The target is a DUF6457 domain-containing protein from Micrococcales.

Target sequence: MGGCPRAGPPPGRGCGTGARRHPGRQQEATMTNLERWVDALASDLDLDPEVVDIGALLDLARDAAHGIERPAAPLTTFVAGYVAGLAAHDGSGRTVQDVLDRTAELALAWTPEPELPGTAAQAETQD

Starting antibody Fv, numbered sequentially along each chain: VH: QVQLVQSGAEVKKPGSSVKVSCKASGGTFSSPGTSWVRQAPGQGLEWMGGIYEFFGLTNYAQKFQGRVTITADESTSTAYMELSSLRSEDTAVYYCARRLGRGRTRNAFDVWGQGTMVTVSS VL: QSVLTQPPSVSGAPGQRVTISCTGGNSNIGGGNAVHWYQQLPGAAPKLLIYGNTNRPSGVPDRFSGSQSGTSASLAITGLQADDEADYYCQSRDRLSARKFFGGGTQLTVL

Here is the predicted structure of the unmutated complex.
């Protein structure tokens, strides 16, 4: 009886982590677990796991969350991955890392729209 | 310019644990990631593991899996490394270091703490 | 055994050039992972000397240079000075596991 994908015993049967049984570990995500997930996902979707640089994607997600807002992280990583996939076949020579780096630059250069433009008209519409 | 300041030297008995702290000061940016590197007397640098503080995500060298725990408290800008079941071979200077965290150079360590000597002896 | 292999020692006279090699494999240097170099003066913490194969941080003089080819990288030091006497480490990572490794270190002696 492995995970919880089927009807099984109630909670406490080892589904998920044993976080409450391992003080000091239950609040950490680990790279090892992410590696296993990426391997499983790549196997199911017929993707070479070598194309997935977990660390670089995490840095991009952080940059998007800080540069725009937290929900931008999944949007940004999806767009970067899609563009990287297209670039693999468009003859440009762009690598996955090239796309990730460019995307990170854009996220970090993002200027939030001012609450309103700093003109008198904008200040009046704010009030 | 970020500075990393570590807790002081420790003398420990075999079988005990040690927890070393690493406090960042002088910066206002989110941490891109903190690693721990040790150096036994007369030996080279050995990467032990690291944490991506933003995600609470840890990555440990296989050699230390199960004995090392790396944590961070972003409210105090402090990372911690705890090494359990100490042996005489764990006698070393323990450094914390920060990653650059961007571009193709993201895994370089550009800021280092001063080091913490941990001596394990009976 | 270090994943990255460096010579244990090199030496040179003041004003001369030395090189320090760092040899890895296809899963690290040969897989497109950058090599970073650190200088460790006696009794001091390591200091970033070269990053991303070839880049110098502010304050590192241009007589230090890095290069990479295939599964190997090299640090070159020209115009050797007495205070270059230190240990030098290369560093890279395994792309799949994202684990990091240092070379075994090279002791530079200035004669």
């Amino acid at each position: 009886m492995g995970g919880c994908p089927r009807a099984g015993p109630p909670p406490g049967r080892g589904c998920g982590t044993g976080a409450r049984r391992h003080p000091g570990r239950q609040q950490e995500a680990t790279m090892t677990n992410l590696e296993r997930w990426v391997d499983a996902l790549a196997s199911d979707l017929d993707l070479d796991p070598e194309v997935v640089d977990i660390g670089a994607l995490l840095d991009l997600a952080r940059d998007a969350a800080h540069g725009i807002e937290r929900p931008a992280a999944p949007l940004t990583t999806f767009v970067a991955g899609y563009v990287a996939g297209l670039a693999a076949h468009d003859g440009s020579g762009r690598t996955v890392q090239d796309v990730l780096d460019r995307t990170a630059e854009l996220a970090l250069a993002w200027t939030p729209e001012p609450e309103l433009p700093g003109t008198a008209a904008q200040a009046e519409t704010q009030d | 310019q970020v500075q990393l300041v570590q807790s002081g030297a420790e003398v420990k008995k075999p079988g005990s644990s040690v927890k070393v702290s690493c406090k960042a000061s002088g910066g206002t940016f989110s941490s891109p990631g903190t690693s721990w590197v040790r150096q036994a007397p007369g030996q080279g640098l050995e990467w032990m593991g690291g944490i991506y503080e933003f995600f609470g995500l840890t990555n440990y060298a296989q050699k230390f899996q199960g004995r090392v725990t790396i944590t961070a408290d972003e409210s105090t800008s402090t990372a911690y490394m705890e090494l359990s079941s100490l042996r005489s071979e764990d006698t070393a200077v323990y450094y914390c270091a920060r990653r650059l965290g961007r571009g193709r150079t993201r895994n370089a360590f550009d800021v280092w703490g001063q080091g913490t000597m941990v001596t394990v002896s009976s | 055994q270090s994943v990255l292999t460096q010579p244990p020692s090199v030496s040179g006279a003041p004003g001369q050039r030395v090189t320090i090699s760092c040899t890895g494999g296809n899963s690290n240097i040969g897989g497109g992972n950058a090599v970073h170099w650190y200088q460790q003066l006696p009794g001091a913490a390591p200091k970033l000397l070269i990053y991303g194969n070839t880049n110098r941080p502010s304050g590192v003089p241009d007589r230090f240079s890095g290069s990479q080819s295939g599964t190997s990288a090299s640090l070159a030091i020209t115009g050797l000075q007495a205070d270059d006497e230190a240990d030098y480490y290369c560093q890279s990572r395994d792309r799949l596991s994202a684990r990091k490794f240092f070379g075994g270190g090279t002791q530079l002696t200035v004669l």

All structures and binding effects described here were computed, not measured.

The first candidate combined heavy Ser30Asp with heavy Leu57Val, and calculations indicated that the pair favored complex formation. In CDR-H2, Leu57 had packed against target Ala29, Thr30, Met31 and Leu34, while the shorter valine traded Ala29 for Leu58. Position 30, in CDR-H1, only grazed target His66 either way. Neither change could be credited alone, and both went into the new parent.

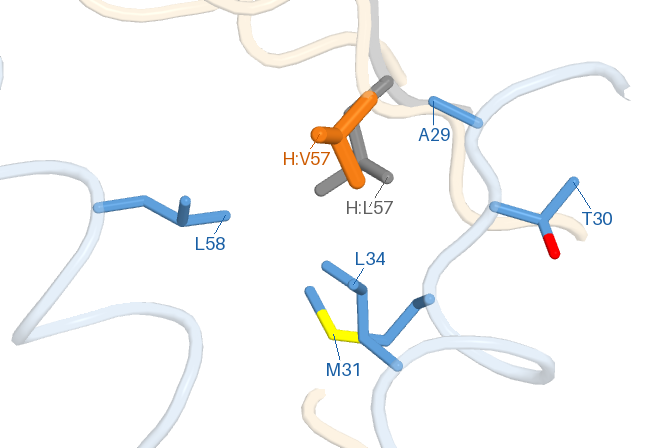
Heavy Leu57Val near target Thr30, Met31, Leu34 and Leu58, with the old side chain gray, the new one orange and target residues blue. Dashes in these pictures mark polar contacts in a single prediction; the discussion ignores those that don't recur across predictions.

With heavy Tyr52Ser and light Ser97Arg, the modelled antibody bound far less favorably than the parent. Tyr52, in CDR-H2, had rested on target Met31, Gly55 and Leu58, while Ser97, in CDR-L3, had only brushed the target. The variant had no reliable pose. Losing the aromatic ring was a plausible cause, but so was adding a bulky arginine.

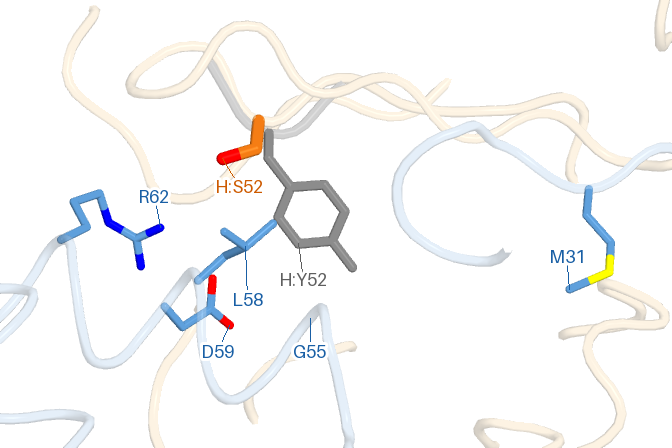
Heavy Tyr52Ser with target Met31, Gly55 and Leu58.

Light Ala98Ser, in CDR-L3, gave a design predicted to bind better. The alanine had lightly touched target Met31 and Glu35, and the serine made equally faint contact with Gly55. Heavy Arg104 also lost its hydrogen bond to target Thr95. These contacts did not explain the gain, but the serine was carried forward.

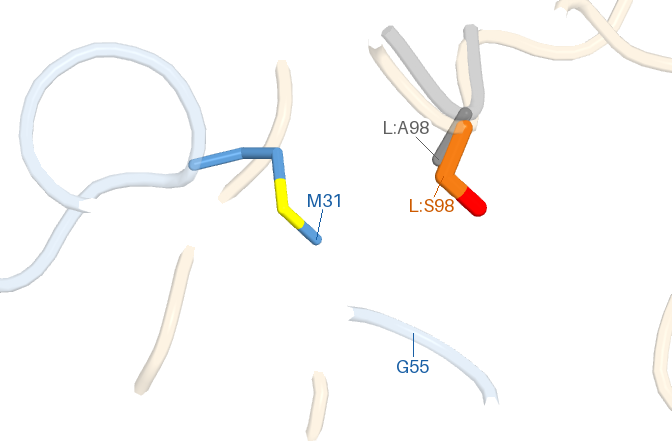
Light Ala98Ser with target Met31 and Gly55.

The heavy Phe54Ile mutant was expected to bind much less avidly than the parent. This CDR-H2 phenylalanine had lain against Arg62, Ala65, His66 and Arg70 along a target helix, and with isoleucine the complex could not be placed with confidence. A flat ring can pack against arginine and histidine in a way that a branched aliphatic group cannot, so hydrophobicity alone was probably not enough.

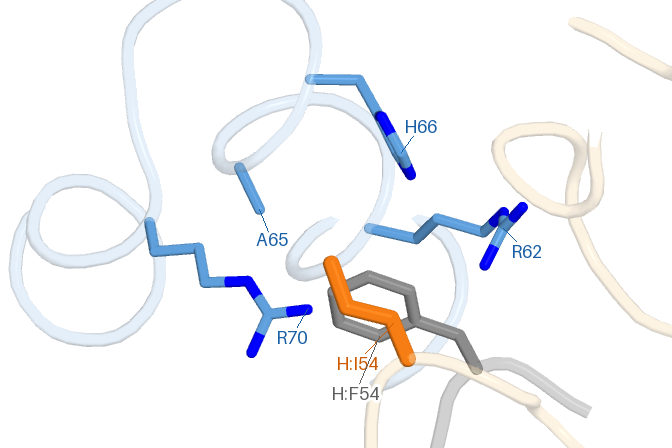
Heavy Phe54Ile with target Arg62, Ala65, His66 and Arg70.

With heavy Gly103Gln, in CDR-H3, predicted binding was poorer. The glycine had skimmed target Gln97 and Asp101. Glutamine packed against Asp101, but neighboring heavy Arg102 moved away from target Arg62 and lost its salt bridge to Asp63. Adding a side chain may have disturbed a loop shape that glycine allowed.

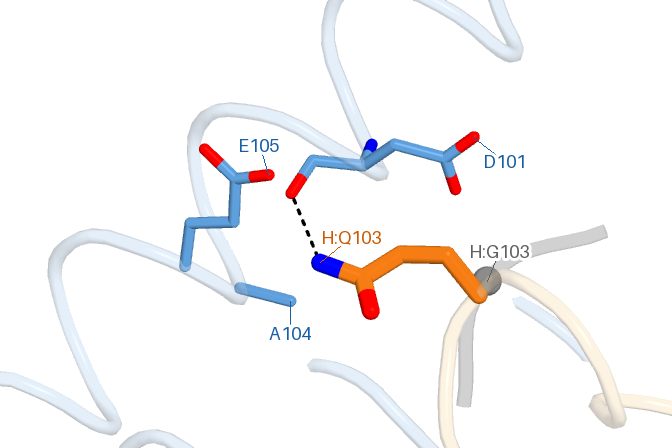
Heavy Gly103Gln with target Asp101, Ala104 and Glu105.

Heavy Arg99Trp, also in CDR-H3, disfavored complex formation in the calculations. Arginine had formed a salt bridge with target Asp59, which the uncharged tryptophan hardly reached. New contacts appeared elsewhere, including a hydrogen bond from the heavy Gly103 backbone to target Asp101, but CDR-H2 lost contacts with target Glu28, Thr30 and Met31. Aromatic bulk seemed a poor substitute for a matched charge.

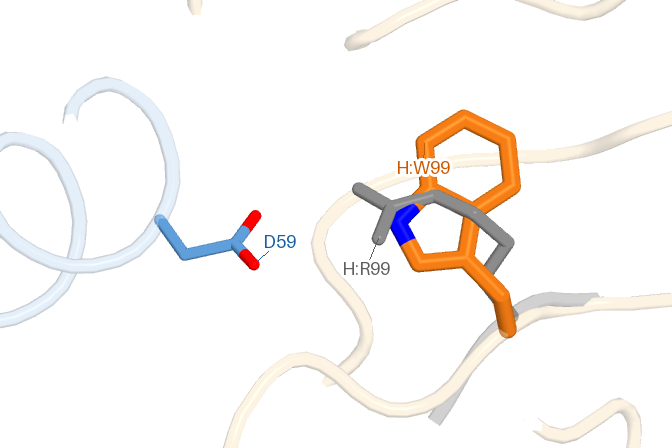
Heavy Arg99Trp with target Asp59.

The heavy Val57Lys variant bound far less favorably than the parent in the models. Valine had nestled against target Thr30, Leu34 and Leu58, whereas lysine yielded no dependable pose. A long, charged side chain was probably hard to accommodate on this largely nonpolar patch.

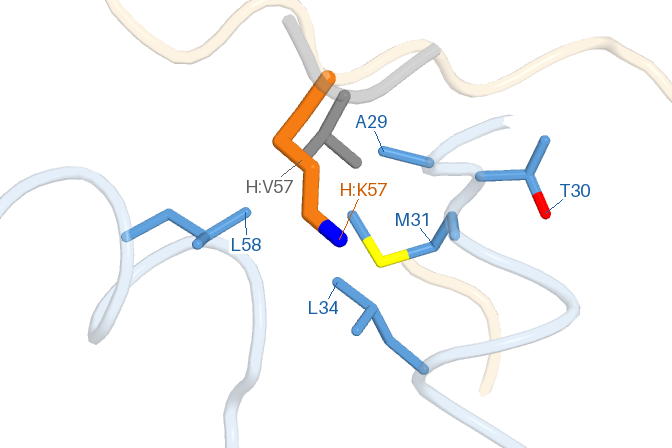
Heavy Val57Lys, with the variant laid onto the parent's pose, near target Thr30, Leu34 and Leu58.

Heavy Phe55Trp, in CDR-H2, produced a binder predicted to hold the target better. Phenylalanine had packed on target Leu58 and Ala61. Tryptophan kept both, extended to Arg62 and hydrogen-bonded to the Leu58 backbone. Its larger ring carries an NH donor that phenylalanine lacks, which likely let it add a polar anchor without sacrificing packing. This candidate became the parent.

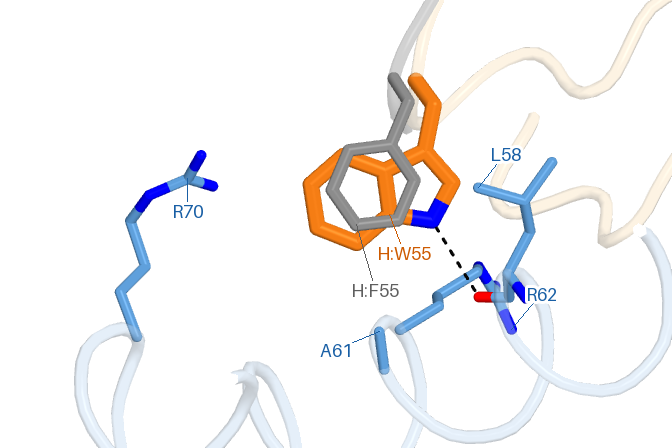
Heavy Phe55Trp with target Leu58, Ala61 and Arg62.

The heavy Val57Met mutant was expected to bind much less avidly. Methionine still reached target Leu34 and Leu58 but lost Thr30. Heavy Tyr52 left target Met31 and Gly55 for Asp59 and the Leu58 backbone, and heavy Thr58 lost its hydrogen bond to target Glu28. Taken with lysine, this suggested that long, unbranched side chains fit poorly here, charged or not.

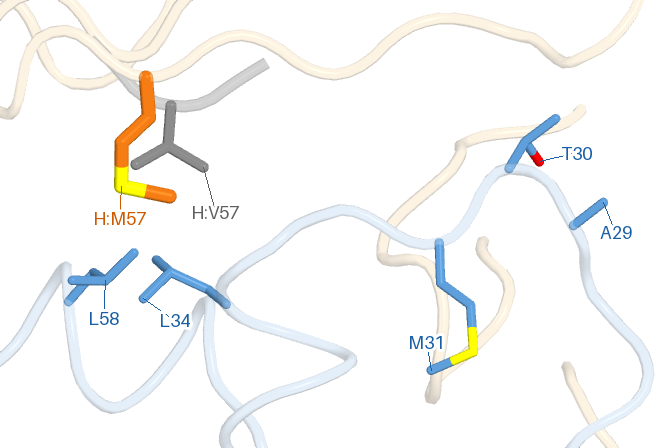
Heavy Val57Met with target Thr30, Leu34 and Leu58.

When heavy Pro32Arg and heavy Arg106Phe were made together, predicted binding was poorer. In CDR-H1, the proline had only grazed target Asp59 and Arg62. Its replacement formed a salt bridge with Asp63 but pressed against the like-charged Arg62. In CDR-H3, Arg106 had packed on target Ala56 and paired with Asp59 and Asp101, while phenylalanine found no stable contact. The lost charge pairs may have outweighed the new one, though the two changes were not tested apart.

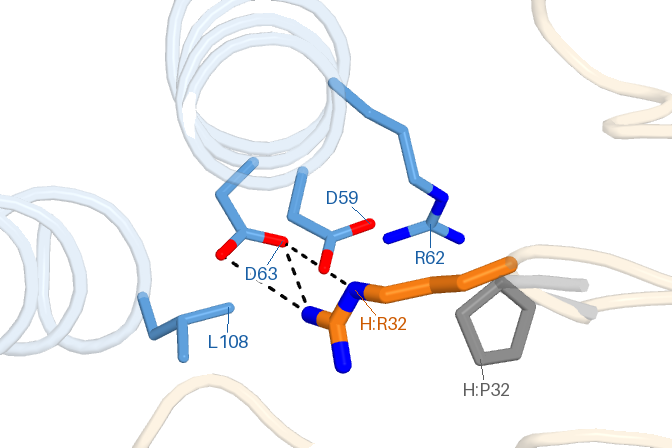
Heavy Pro32Arg with target Asp59, Arg62 and Asp63.

Calculations indicated that heavy Gly103Tyr disfavored complex formation. Where glycine had made little contact, tyrosine packed against target Glu105 and hydrogen-bonded to it. Despite some other new contacts, heavy Tyr52 slipped off target Met31 and Gly55, and heavy Val57 off Leu58. As with glutamine, a local gain seemed to cost more elsewhere.

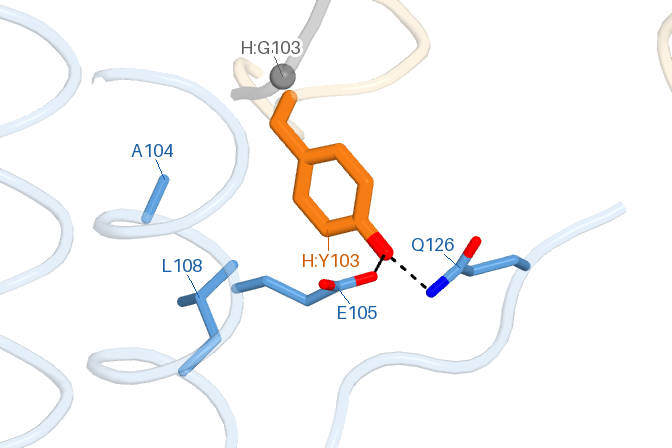
Heavy Gly103Tyr, with the parent laid onto the new pose, near target Ala104, Glu105 and Leu108.

The variant with heavy Tyr52Leu and heavy Gly103Asp bound far less favorably in the models. Leucine kept only target Leu58 from the tyrosine's contacts, and the aspartate made no lasting contact. Light Leu96 also moved from target Glu35 and Ile54 to Glu50. Reduced packing at heavy 52 and a negative charge near target Asp101 could each have contributed.

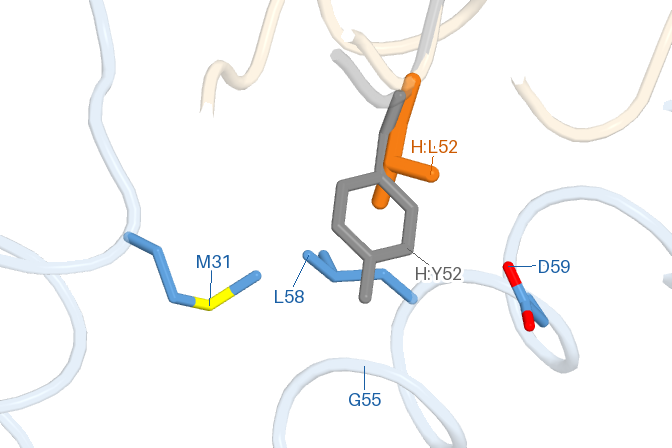
Heavy Tyr52Leu with target Met31, Gly55 and Leu58.

Heavy Tyr52Ser paired with light Leu96Ile was predicted to bind much worse. The serine held no steady contact, and the CDR-L3 isoleucine lay against target Glu50 instead of leucine's Glu35, Val38 and Ile54. The whole pose shifted, and heavy Thr58 lost its hydrogen bonds to target Glu28 and the Ala29 backbone. Every candidate lacking Tyr52 had fared badly, which pointed to the ring, although each also carried a second change.

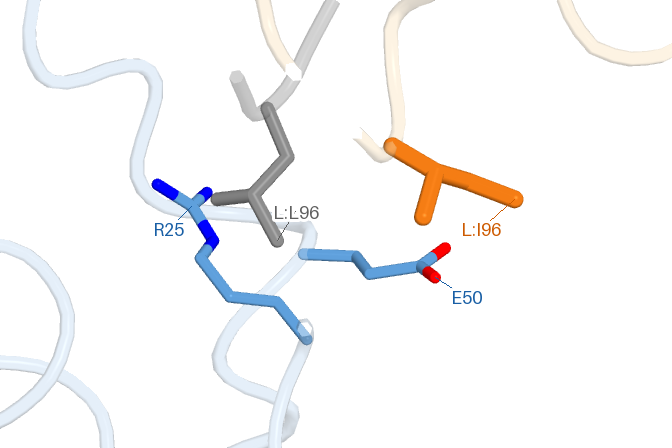
Light Leu96Ile, with the parent laid onto the new pose, near target Arg25 and Glu50.

The heavy Gly101Asn mutant was expected to bind about as well as the parent. This CDR-H3 glycine had just brushed target Asp59. Asparagine hydrogen-bonded to target Arg62, while heavy Arg106 lost its packing on target Ala56. Gain and loss may have cancelled, and the parent was kept.

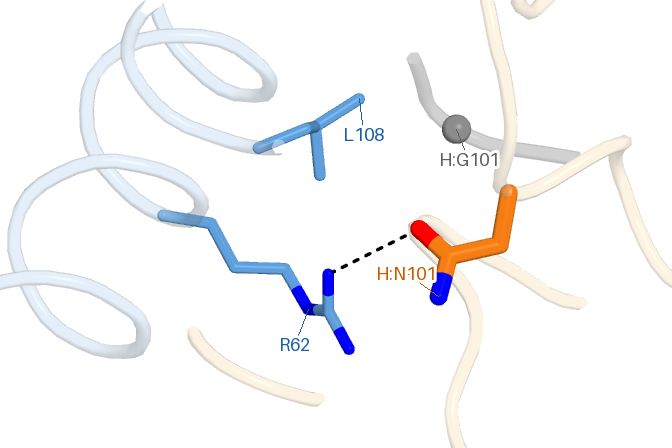
Heavy Gly101Asn, with the parent laid onto the new pose, near target Arg62 and Leu108.

The best design overall carried heavy Ser30Asp, Phe55Trp and Leu57Val, plus light Ala98Ser. It was predicted to bind far better than the starting antibody, with a confidently modelled interface in which heavy Asp30 now formed a salt bridge with target Arg62.

Final design: VH: QVQLVQSGAEVKKPGSSVKVSCKASGGTFDSPGTSWVRQAPGQGLEWMGGIYEFWGVTNYAQKFQGRVTITADESTSTAYMELSSLRSEDTAVYYCARRLGRGRTRNAFDVWGQGTMVTVSS VL: QSVLTQPPSVSGAPGQRVTISCTGGNSNIGGGNAVHWYQQLPGAAPKLLIYGNTNRPSGVPDRFSGSQSGTSASLAITGLQADDEADYYCQSRDRLSSRKFFGGGTQLTVL

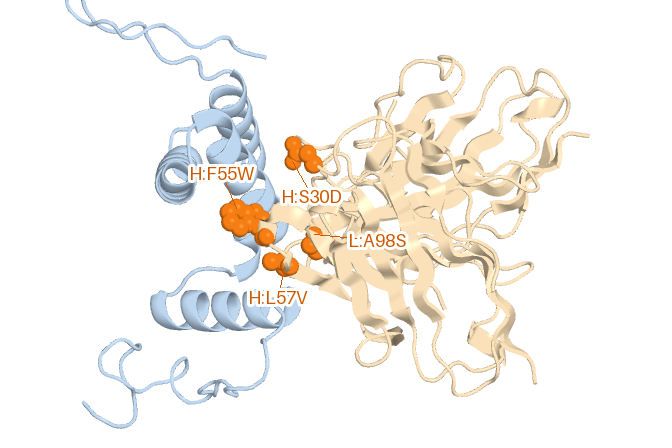
The final complex, with the target pale blue, the binder pale orange and the side chains that differ from the start as orange spheres.

The predictions favored a binder built around CDR-H2. That meant aromatic rings on the target's helices: tyrosine at heavy 52 over Met31, Gly55 and Leu58, phenylalanine at heavy 54 against Arg62, Ala65 and His66, and tryptophan at heavy 55, hydrogen-bonded to the Leu58 backbone. Heavy 57 suited a compact nonpolar residue such as valine, next to heavy Thr58 and its hydrogen bonds with the target stretch from Glu28 to Met31.

Around this core, the favored design met target Asp59, Asp63 and Asp101 with heavy Arg99, Arg102 and Arg106, and target Asp53 with light Arg93. Light Leu96 supplied packing on target Glu35, Val38 and Ile54, and serine was preferred to alanine at light 98. The models argued against giving up the CDR-H2 rings, placing long unbranched side chains at heavy 57, swapping salt-bridging arginines for aromatics, or replacing heavy Gly103. A new contact was seldom worth having if it unseated established ones.